# Fitting an antibody to a DM10 domain

An arginine sits in a loop just past the end of a strand, with a second arginine and several hydrophobic side chains nearby. This site belongs to our target, a DM10 domain of zebrafish EF-hand domain-containing family member C2. The binder is an antibody Fv.

Target sequence: DKQVLCFDAYFNEAVPQRREEKYRVRKCKIYFYLEDDTIQVVEPEFKNSGIPQGTLIRRHRIPLPAPKDDCFYNVHHFNINQEVLFYSRNFMITDCDPFTRNFLVKMG

Starting design: VH: QVQLQESGPGLVKPSETLSLTCTVSGFSVSSFDWHWVRQAPGKGLEWLGVIYSNGDTEYNTPFTSRLTISVDTSKNQFSLKLSSVTAADTAVYYCARELALYLDHWGQGTLVTVSS VL: EIVLTQSPDFQSVTPKEKVTITCRASQSVFPFLHWYQQKPDQSPKLLIKHATELVSGIPSRFSGSGSGTDFTLTINSLEAEDAATYYCQQGQEELLTFGQGTKLEIK

Predicted complex (target, then binder):
Amino acid sequence: DKQVLCFDAYFNEAVPQRREEKYRVRKCKIYFYLEDDTIQVVEPEFKNSGIPQGTLIRRHRIPLPAPKDDCFYNVHHFNINQEVLFYSRNFMITDCDPFTRNFLVKMG
Amino acid sequence: QVQLQESGPGLVKPSETLSLTCTVSGFSVSSFDWHWVRQAPGKGLEWLGVIYSNGDTEYNTPFTSRLTISVDTSKNQFSLKLSSVTAADTAVYYCARELALYLDHWGQGTLVTVSS
Amino acid sequence: EIVLTQSPDFQSVTPKEKVTITCRASQSVFPFLHWYQQKPDQSPKLLIKHATELVSGIPSRFSGSGSGTDFTLTINSLEAEDAATYYCQQGQEELLTFGQGTKLEIK
Repeated sequence: DKQVLCFDAYFNEAVPQRREEKYRVRKCKIYFYLEDDTIQVVEPEFKNSGIPQGTLIRRHRIPLPAPKDDCFYNVHHFNINQEVLFYSRNFMITDCDPFTRNFLVKMG
Repeated sequence: QVQLQESGPGLVKPSETLSLTCTVSGFSVSSFDWHWVRQAPGKGLEWLGVIYSNGDTEYNTPFTSRLTISVDTSKNQFSLKLSSVTAADTAVYYCARELALYLDHWGQGTLVTVSS
Repeated sequence: EIVLTQSPDFQSVTPKEKVTITCRASQSVFPFLHWYQQKPDQSPKLLIKHATELVSGIPSRFSGSGSGTDFTLTINSLEAEDAATYYCQQGQEELLTFGQGTKLEIK
């Protein structure tokens, strides 16, 4: 109940075009808080960059996309190989930590 | 339908504590995050602080030593206390509900005047 | 602290004209930038949430745009009832902040 699920995810971001590169992949962690169904999304610290871990979406309950935006995401929306749309960003879930994996197996 | 109503004394003496209550109807106060925002006469909106559904609070920096926000679930209310007030604290005080990081419902506001 | 700077502070406008109001954030806040309307002696009313999403019941002449640090509220074909003060607000950080406001008056 105070347990937190941790997922690895990424999303694609369009970059301003001055170079050939149009999109970049941004890797992130999605935390799902079982006690209250709140979600937090963070970017982990890049090795050798000096850039600290940053919060992309601070912890709160996130509504489902329109037209179901009177409901919120719950734990059943999260699994490996699922996409979630948080506002305007589409996150692809690629992996999870061992605790989360065990939780998902027990949930069936 | 969510409704918010501020209540409390309209006049408070300098150096005393300003105390306001927001009564919530339509939803349980324990199910959302609740904010206080004020507006001095002729001025813009100033965020004061929030109480989260888990009971945690966050206060705007200038108010951290003077502001207390609390909740009374039995009355479906949350409250503001601002100590050591001065004339600069004269303002309309609003309570508001947070949904998805915006404030979707606001009370009507109550003017509090700080004057001897 | 994220500072929101609105422009202009004040604008005198003619009915039926298109009006734009800008809000610039000191750091990235997209999509957590919201717009409120406040008429004299009334509470603020949410118009636009998450930069671009029109709130149910708000006239379609209102729209929001922007990303990153630069955001715009647009009123297509202004009506007399739109005379009000408009505020942007960011929710990117727990310490919420508002812009200083933009007052629109009808000529």

Numbering is sequential along each chain. Binder residues are marked VH or VL, and unmarked residues are the target's. All structures and binding effects here are computed rather than measured, so they may be mistaken.

At the start, that first arginine, Arg58, hydrogen-bonds to the backbone of VL Gly91 and VL Glu93. VL Phe32 and VL His50 rest on Tyr87, while CDR-H3 lies against Arg58, His60, Pro63 and Phe72. Each round alters the working design, the best so far.

## Round 1

Problem: In CDR-L3, VL Gly91 offers its backbone to Arg58, and VL Gln92 hydrogen-bonds to the Thr55 backbone. What do VL G91S and Q92S do?

Solution: They are predicted to impair binding and are dropped. VL Ser91 keeps the backbone bond, but VL Ser92 only grazes Arg58, and VH Leu99 leaves Phe72. Serine may be too short to reach Thr55.

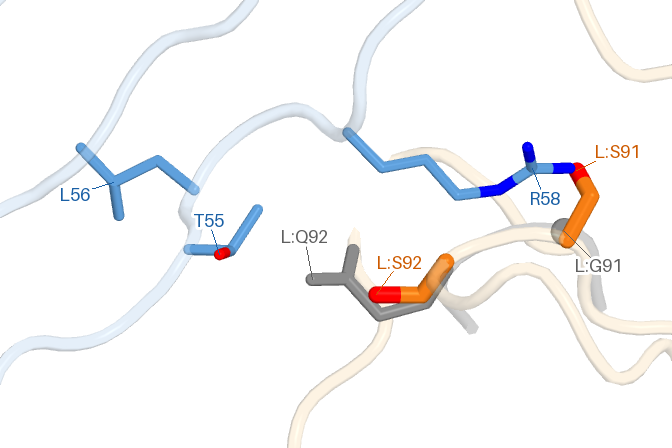
VL Q92S and G91S, with old side chains gray, new ones orange, and target Thr55, Leu56 and Arg58 blue. Dashes in these pictures mark polar contacts in a single prediction; the text follows the consensus of the predictions, so the two can differ.

## Round 2

Problem: VH Ser53 and VH Asp56, in CDR-H2, make no lasting target contact. How do VH S53R and D56N fare?

Solution: The pair is predicted to improve binding and enters the working design. VH Arg53 hydrogen-bonds to the Asp36 backbone and packs against Asp36 and Arg61. Its reach probably outweighs repulsion from Arg61. VH Asn56 makes no steady contact, and VL Gln92 loses its Thr55 bond.

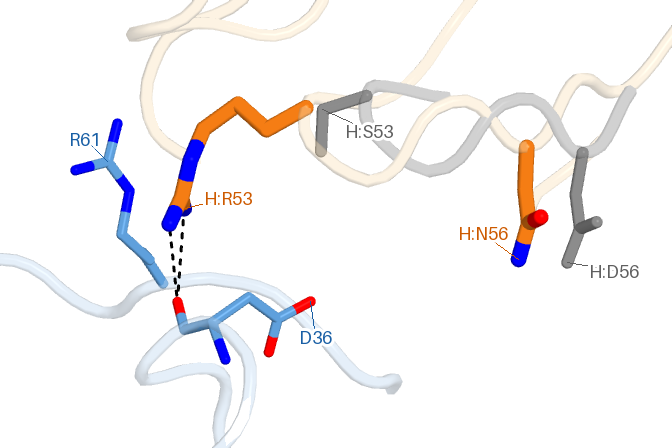
VH S53R and D56N, with target Asp36 and Arg61.

## Round 3

Problem: VL Pro31, in CDR-L1, just brushes Tyr87. What follows from VL P31I?

Solution: Predicted binding is about the same, so proline stays. VL Ile31 and VH Ala100 settle against Tyr87, and VL Phe30 against Leu56 and Ile57. Contacts lost at Asp36, Arg58 and His60 may cancel these gains.

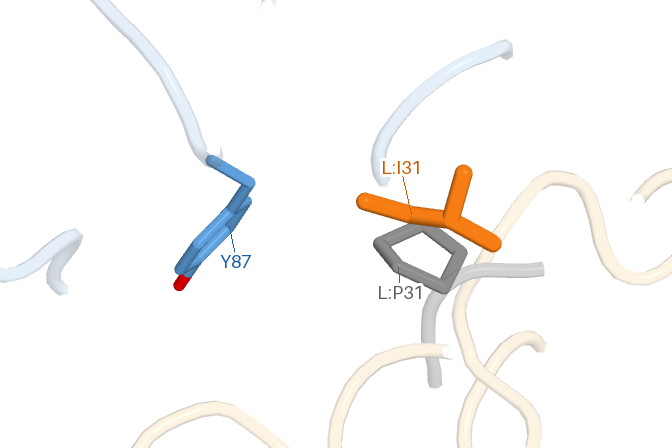
VL P31I, with target Tyr87.

## Round 4

Problem: VL Phe32 covers Ile57, His60 and Tyr87. Arg58 is bonded by VL Gly91, brushed by VL Gln92 and flanked by VL Glu94. What about VL F32M, G91E, Q92E and E94R?

Solution: This variant is expected to be a far weaker binder and is discarded. It has no reliable modelled pose. Losing a central aromatic ring and rearranging the charges around Arg58 are both plausible causes.

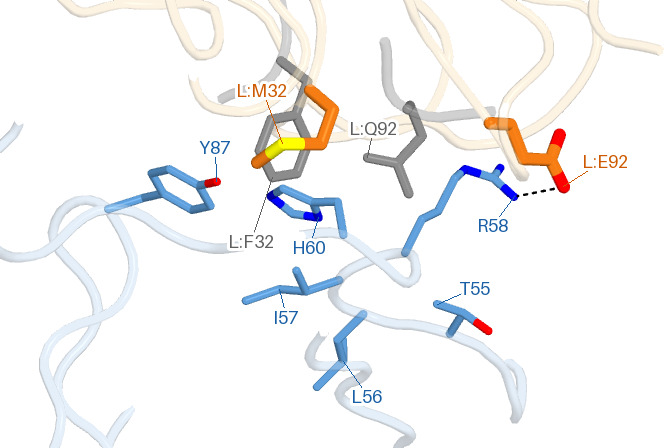
VL F32M and Q92E, with target Thr55, Leu56, Ile57, Arg58, His60 and Tyr87.

## Round 5

Problem: VH Phe32 grazes Arg61, VL His50 rests on Tyr87, and VL Gly91 and VL Glu93 bond to Arg58 through their backbones. What happens with VH F32D plus VL H50I, G91W and E93W?

Solution: The predicted effect is neutral, and none is kept. VH Asp32 forms a salt bridge with Arg61, and VL Ile50 still meets Tyr87. VL Trp91 packs against Arg58 in place of the backbone bond, while VL Trp93 keeps its bond and reaches Ile51, Pro52 and Thr55. Bulk evidently fits here, but a wider interface need not be a better one.

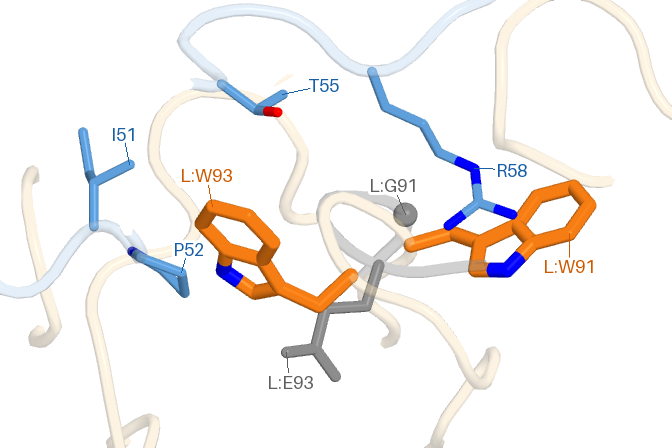
VL E93W and G91W, with target Ile51, Pro52, Thr55 and Arg58.

## Round 6

Problem: VH Arg53 bonds to Asp36 and VL Glu93 to Arg58, while VH Phe32 skims Arg61 and VL Pro31 skims Tyr87. How do VH F32N and R53K with VL P31I and E93D compare?

Solution: They are predicted to destabilize the complex and are set aside. VH Lys53 remains beside the positive Arg61 without bonding to Asp36, and VL Asp93 loses the Arg58 bond. The other new side chains touch only lightly. Lysine may bear arginine's cost without its benefit, though it is not tested alone.

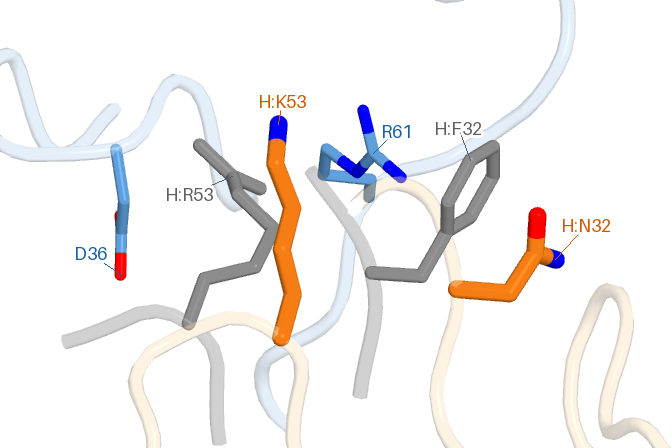
VH R53K and F32N, with target Asp36 and Arg61.

## Round 7

Problem: VH Arg53 spans Asp36 and Arg61, and the VL Gly91 backbone holds Arg58. What do VH R53Y and VL G91E bring?

Solution: The predicted effect is strongly negative, so the working design stands. No trustworthy pose emerges. Glutamate near Arg58 looks attractive, but a charge buried without good pairing can be costly. Losing VH Arg53 could also be responsible.

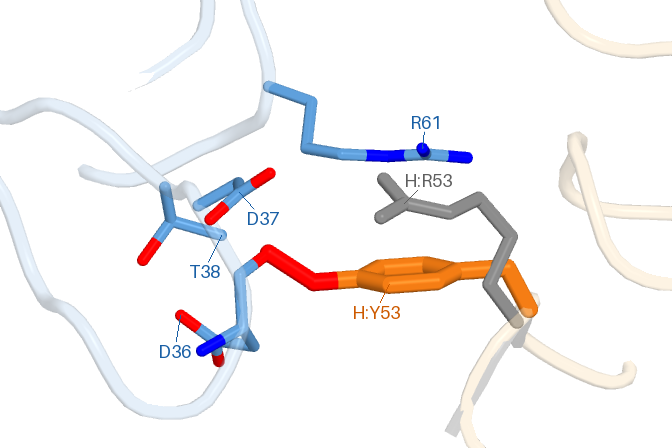
VH R53Y, with the old binder overlaid on the new pose and target Asp36, Asp37, Thr38 and Arg61.

## Round 8

Problem: VH Arg53 lies against both Asp36 and Arg61, and VL Leu96 scarcely reaches Arg58. What if they become acids, through VH R53D and VL L96E?

Solution: The pair is predicted to impair binding severely and is dropped. The pose is too uncertain to read contacts from. Aspartate might complement Arg61, but it lacks arginine's reach and could repel Asp36.

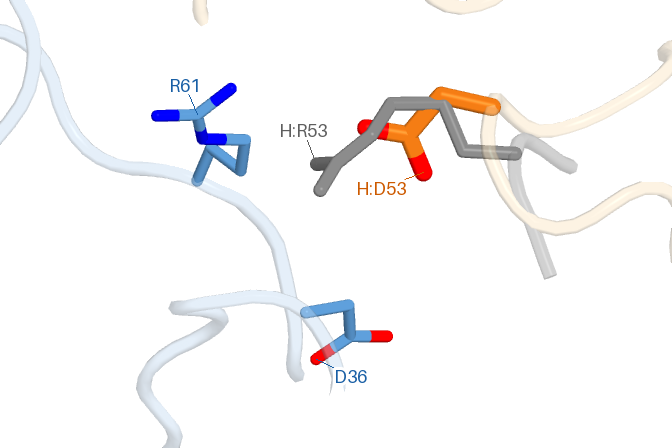
VH R53D, with target Asp36 and Arg61.

## Round 9

Problem: VH Trp34 and VL Glu53 have no steady target contact. VL Pro31 brushes Tyr87, and VL Gln92 brushes Thr55, Leu56 and Arg58. What comes of VH W34L with VL P31I, E53Q and Q92R?

Solution: Predicted binding hardly moves, and nothing is carried forward. VL Ile31 meets Tyr87, VL Arg92 bonds to the Thr55 backbone, and VH Glu98 pairs with Arg58. Packing lost at Asp36 and His60 may offset this.

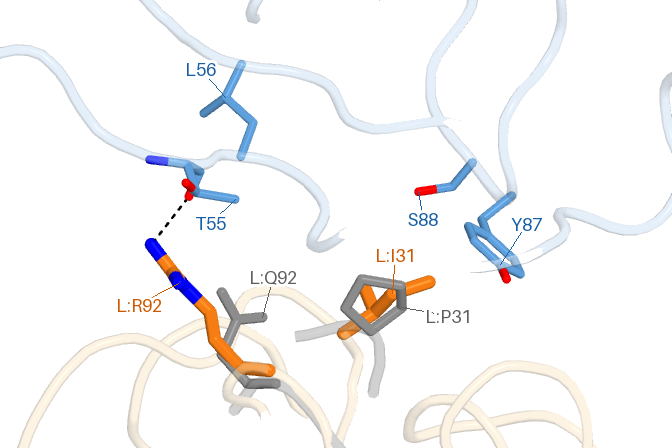
VL Q92R and P31I, with target Thr55, Leu56, Tyr87 and Ser88.

## Round 10

Problem: VH Arg53 reaches from CDR-H2 to Asp36 and Arg61. What does VH R53V do alone?

Solution: A weaker binder is expected, so arginine remains. VH Val53 makes no lasting contact, and the VL Glu93 bond to Arg58 also goes. This isolated change suggests that arginine's length and hydrogen bonding are worth more than relief from the like charge.

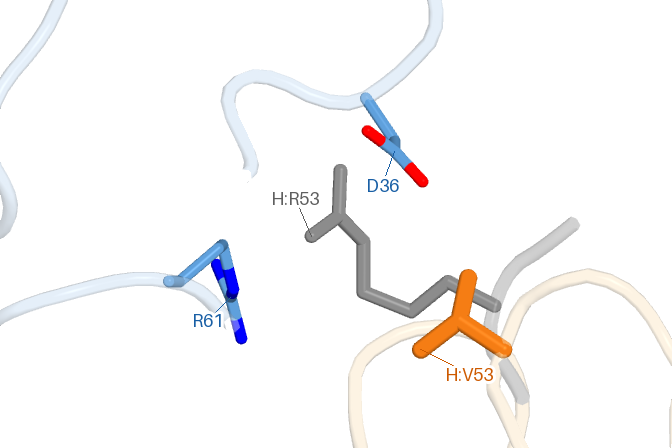
VH R53V, with target Asp36 and Arg61.

## Round 11

Problem: VL Leu95 sits in CDR-L3 with no regular partner on the target. How does VL L95R fare?

Solution: The complex is predicted to be about as stable as before, and leucine is retained. Despite some shifts in packing elsewhere, VL Arg95 finds no partner either, which probably explains the indifference.

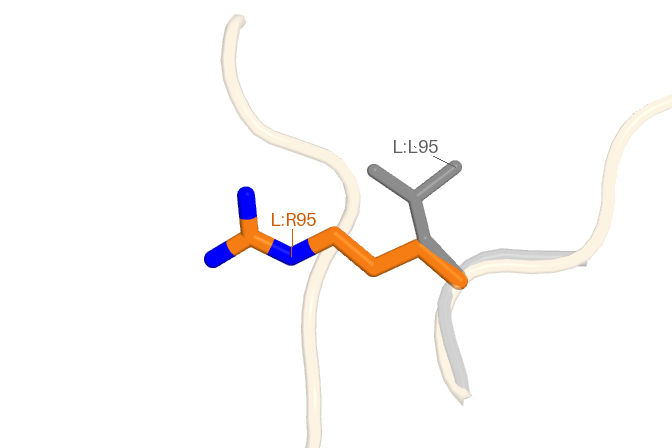
VL L95R, with no target residue near enough to draw.

## Round 12

Problem: VH Phe32 skims Arg61, VH Arg53 bonds to Asp36, VL His50 leans on Tyr87, and VL Glu93 bonds to Arg58. What results from VH F32Q and R53K with VL H50Q and E93W?

Solution: The set is predicted to destabilize the complex greatly and is rejected. Without a dependable pose, contacts cannot explain why. Replacing VH Arg53 is again a suspect, as is putting a polar amide against Tyr87.

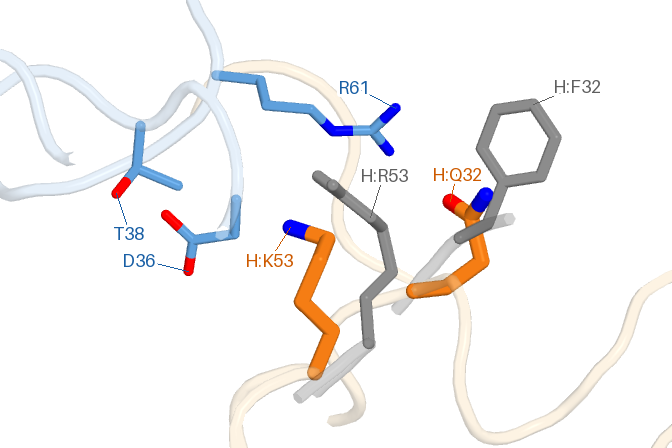
VH R53K and F32Q, with target Asp36, Thr38 and Arg61.

## Round 13

Problem: VL Glu94 packs against Arg58. Only faint contacts link VH Phe32 to Arg61, VH Asn54 to Glu35, Asp36 and Arg59, and VL Pro31 to Tyr87. What about VH F32Y and N54D with VL P31I and E94D?

Solution: The predicted effect is large and negative, and all are dropped. VL Asp94 gains a salt bridge to Arg58 and VL Ile31 meets Arg89, but VH Arg53 loses Asp36 and VH Leu99 loses Phe72. Neither new VH residue holds a contact. Perhaps Glu35 and Asp36 repel VH Asp54, displacing CDR-H2.

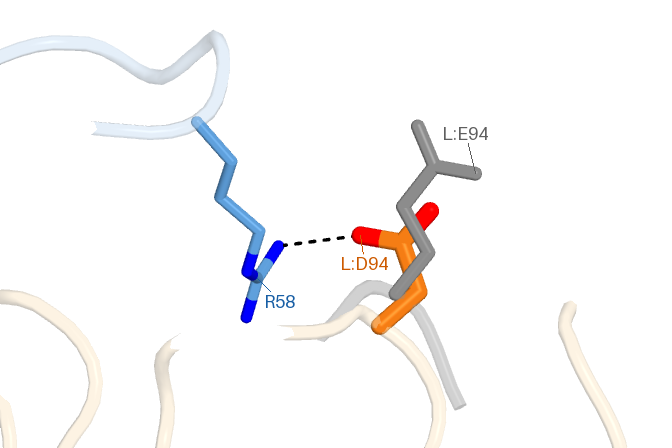
VL E94D, with target Arg58.

## Round 14

Problem: VH Ser30 and VH Glu58 lack steady contacts, VL Pro31 grazes Tyr87, and the VL Glu93 backbone bonds to Arg58. How do VH S30R and E58I with VL P31I and E93D perform?

Solution: Together they are predicted to improve binding, and all join the working design. VL Ile31 packs against Tyr87, VH Tyr52 hydrogen-bonds to Arg58, and VL Gln92 regains Thr55, although VL Asp93 only skims Arg58. The new VH residues make no steady contact, so any contribution from them is probably indirect. No single change can claim the gain.

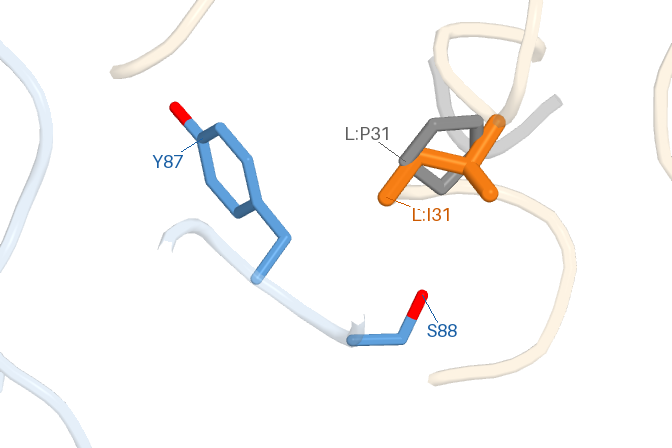
VL P31I, with target Tyr87 and Ser88.

## Round 15

Problem: VL Phe30, in CDR-L1, now lies against Ile57 and Arg89. What does adding a hydroxyl through VL F30Y do?

Solution: It is predicted to stabilize the complex and is kept. VL Tyr30 lies on Leu56 and Ile57, and VL Gln92 gains a bond to the Arg58 backbone. The hydroxyl shows no bond of its own to the target, so the benefit may come from reseating the ring along the strand.

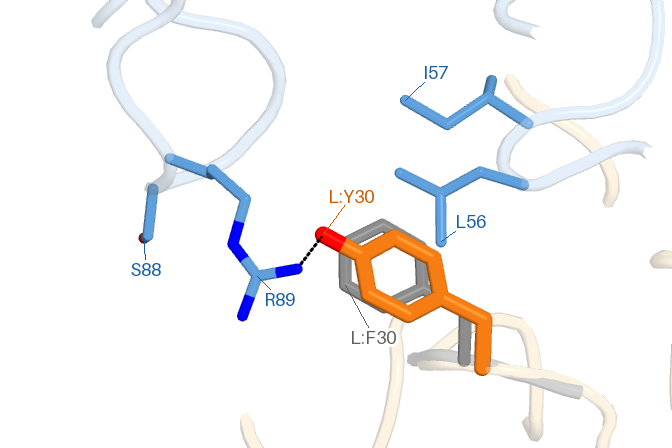
VL F30Y, with target Leu56, Ile57, Ser88 and Arg89.

## Round 16

Problem: VH Ala100, in CDR-H3, packs against Pro63 and Tyr87. What is the effect of VH A100I?

Solution: A much weaker binder is expected, so alanine stays. VH Ile100 touches Pro63 and Phe72 but leaves Tyr87. New bonds appear at Arg58 and Phe86, yet VH Ser31 loses its bond to Arg61 and VH Arg53 its bond to Asp36. The branched side chain probably wedges VH out of position.

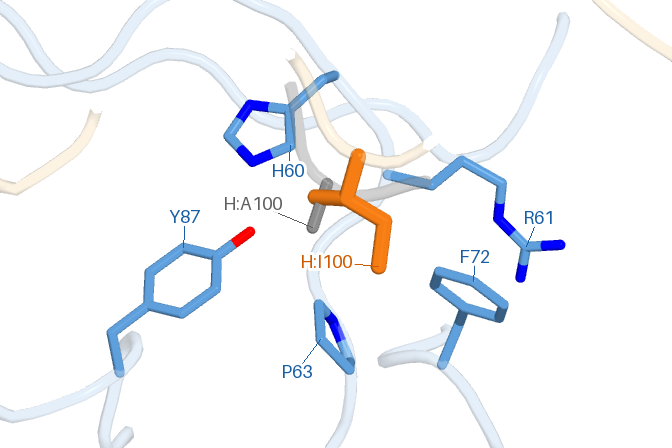
VH A100I, with target His60, Arg61, Pro63, Phe72 and Tyr87.

## What the target wants

The best design comes from round 15 and is expected to be a far stronger binder than the start, with a confidently modelled interface. It carries VH S30R, S53R, D56N and E58I, and VL F30Y, P31I and E93D.

Final design: VH: QVQLQESGPGLVKPSETLSLTCTVSGFSVRSFDWHWVRQAPGKGLEWLGVIYRNGNTIYNTPFTSRLTISVDTSKNQFSLKLSSVTAADTAVYYCARELALYLDHWGQGTLVTVSS VL: EIVLTQSPDFQSVTPKEKVTITCRASQSVYIFLHWYQQKPDQSPKLLIKHATELVSGIPSRFSGSGSGTDFTLTINSLEAEDAATYYCQQGQDELLTFGQGTKLEIK

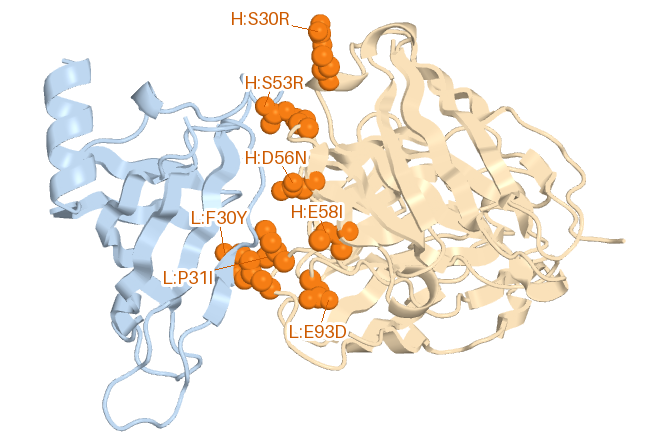
The whole final complex, with the target pale blue, the binder pale orange and side chains that differ from the start as orange spheres.

The predictions favor aromatic and hydrophobic cover over Leu56, Ile57, His60 and Tyr87, supplied by VL Tyr30, VL Ile31, VL Phe32 and VL His50. From Thr55 to Arg58 they favor neutral hydrogen-bonding partners: VL Gln92, VH Tyr52 and the VL Gly91 backbone. They also favor the long VH Arg53 reaching Asp36 while the VH Ser31 backbone holds Arg61, and a small VH Ala100 between the leucines that meet Phe72 and His60.

They disfavor isoleucine at VH 100 and replacing VH Arg53. Acids at VH 53, VH 54, VL 91 and VL 96 also look risky despite the target's arginines, though each appears only alongside other changes. Added packing or a new salt bridge often brings no predicted gain when existing contacts give way.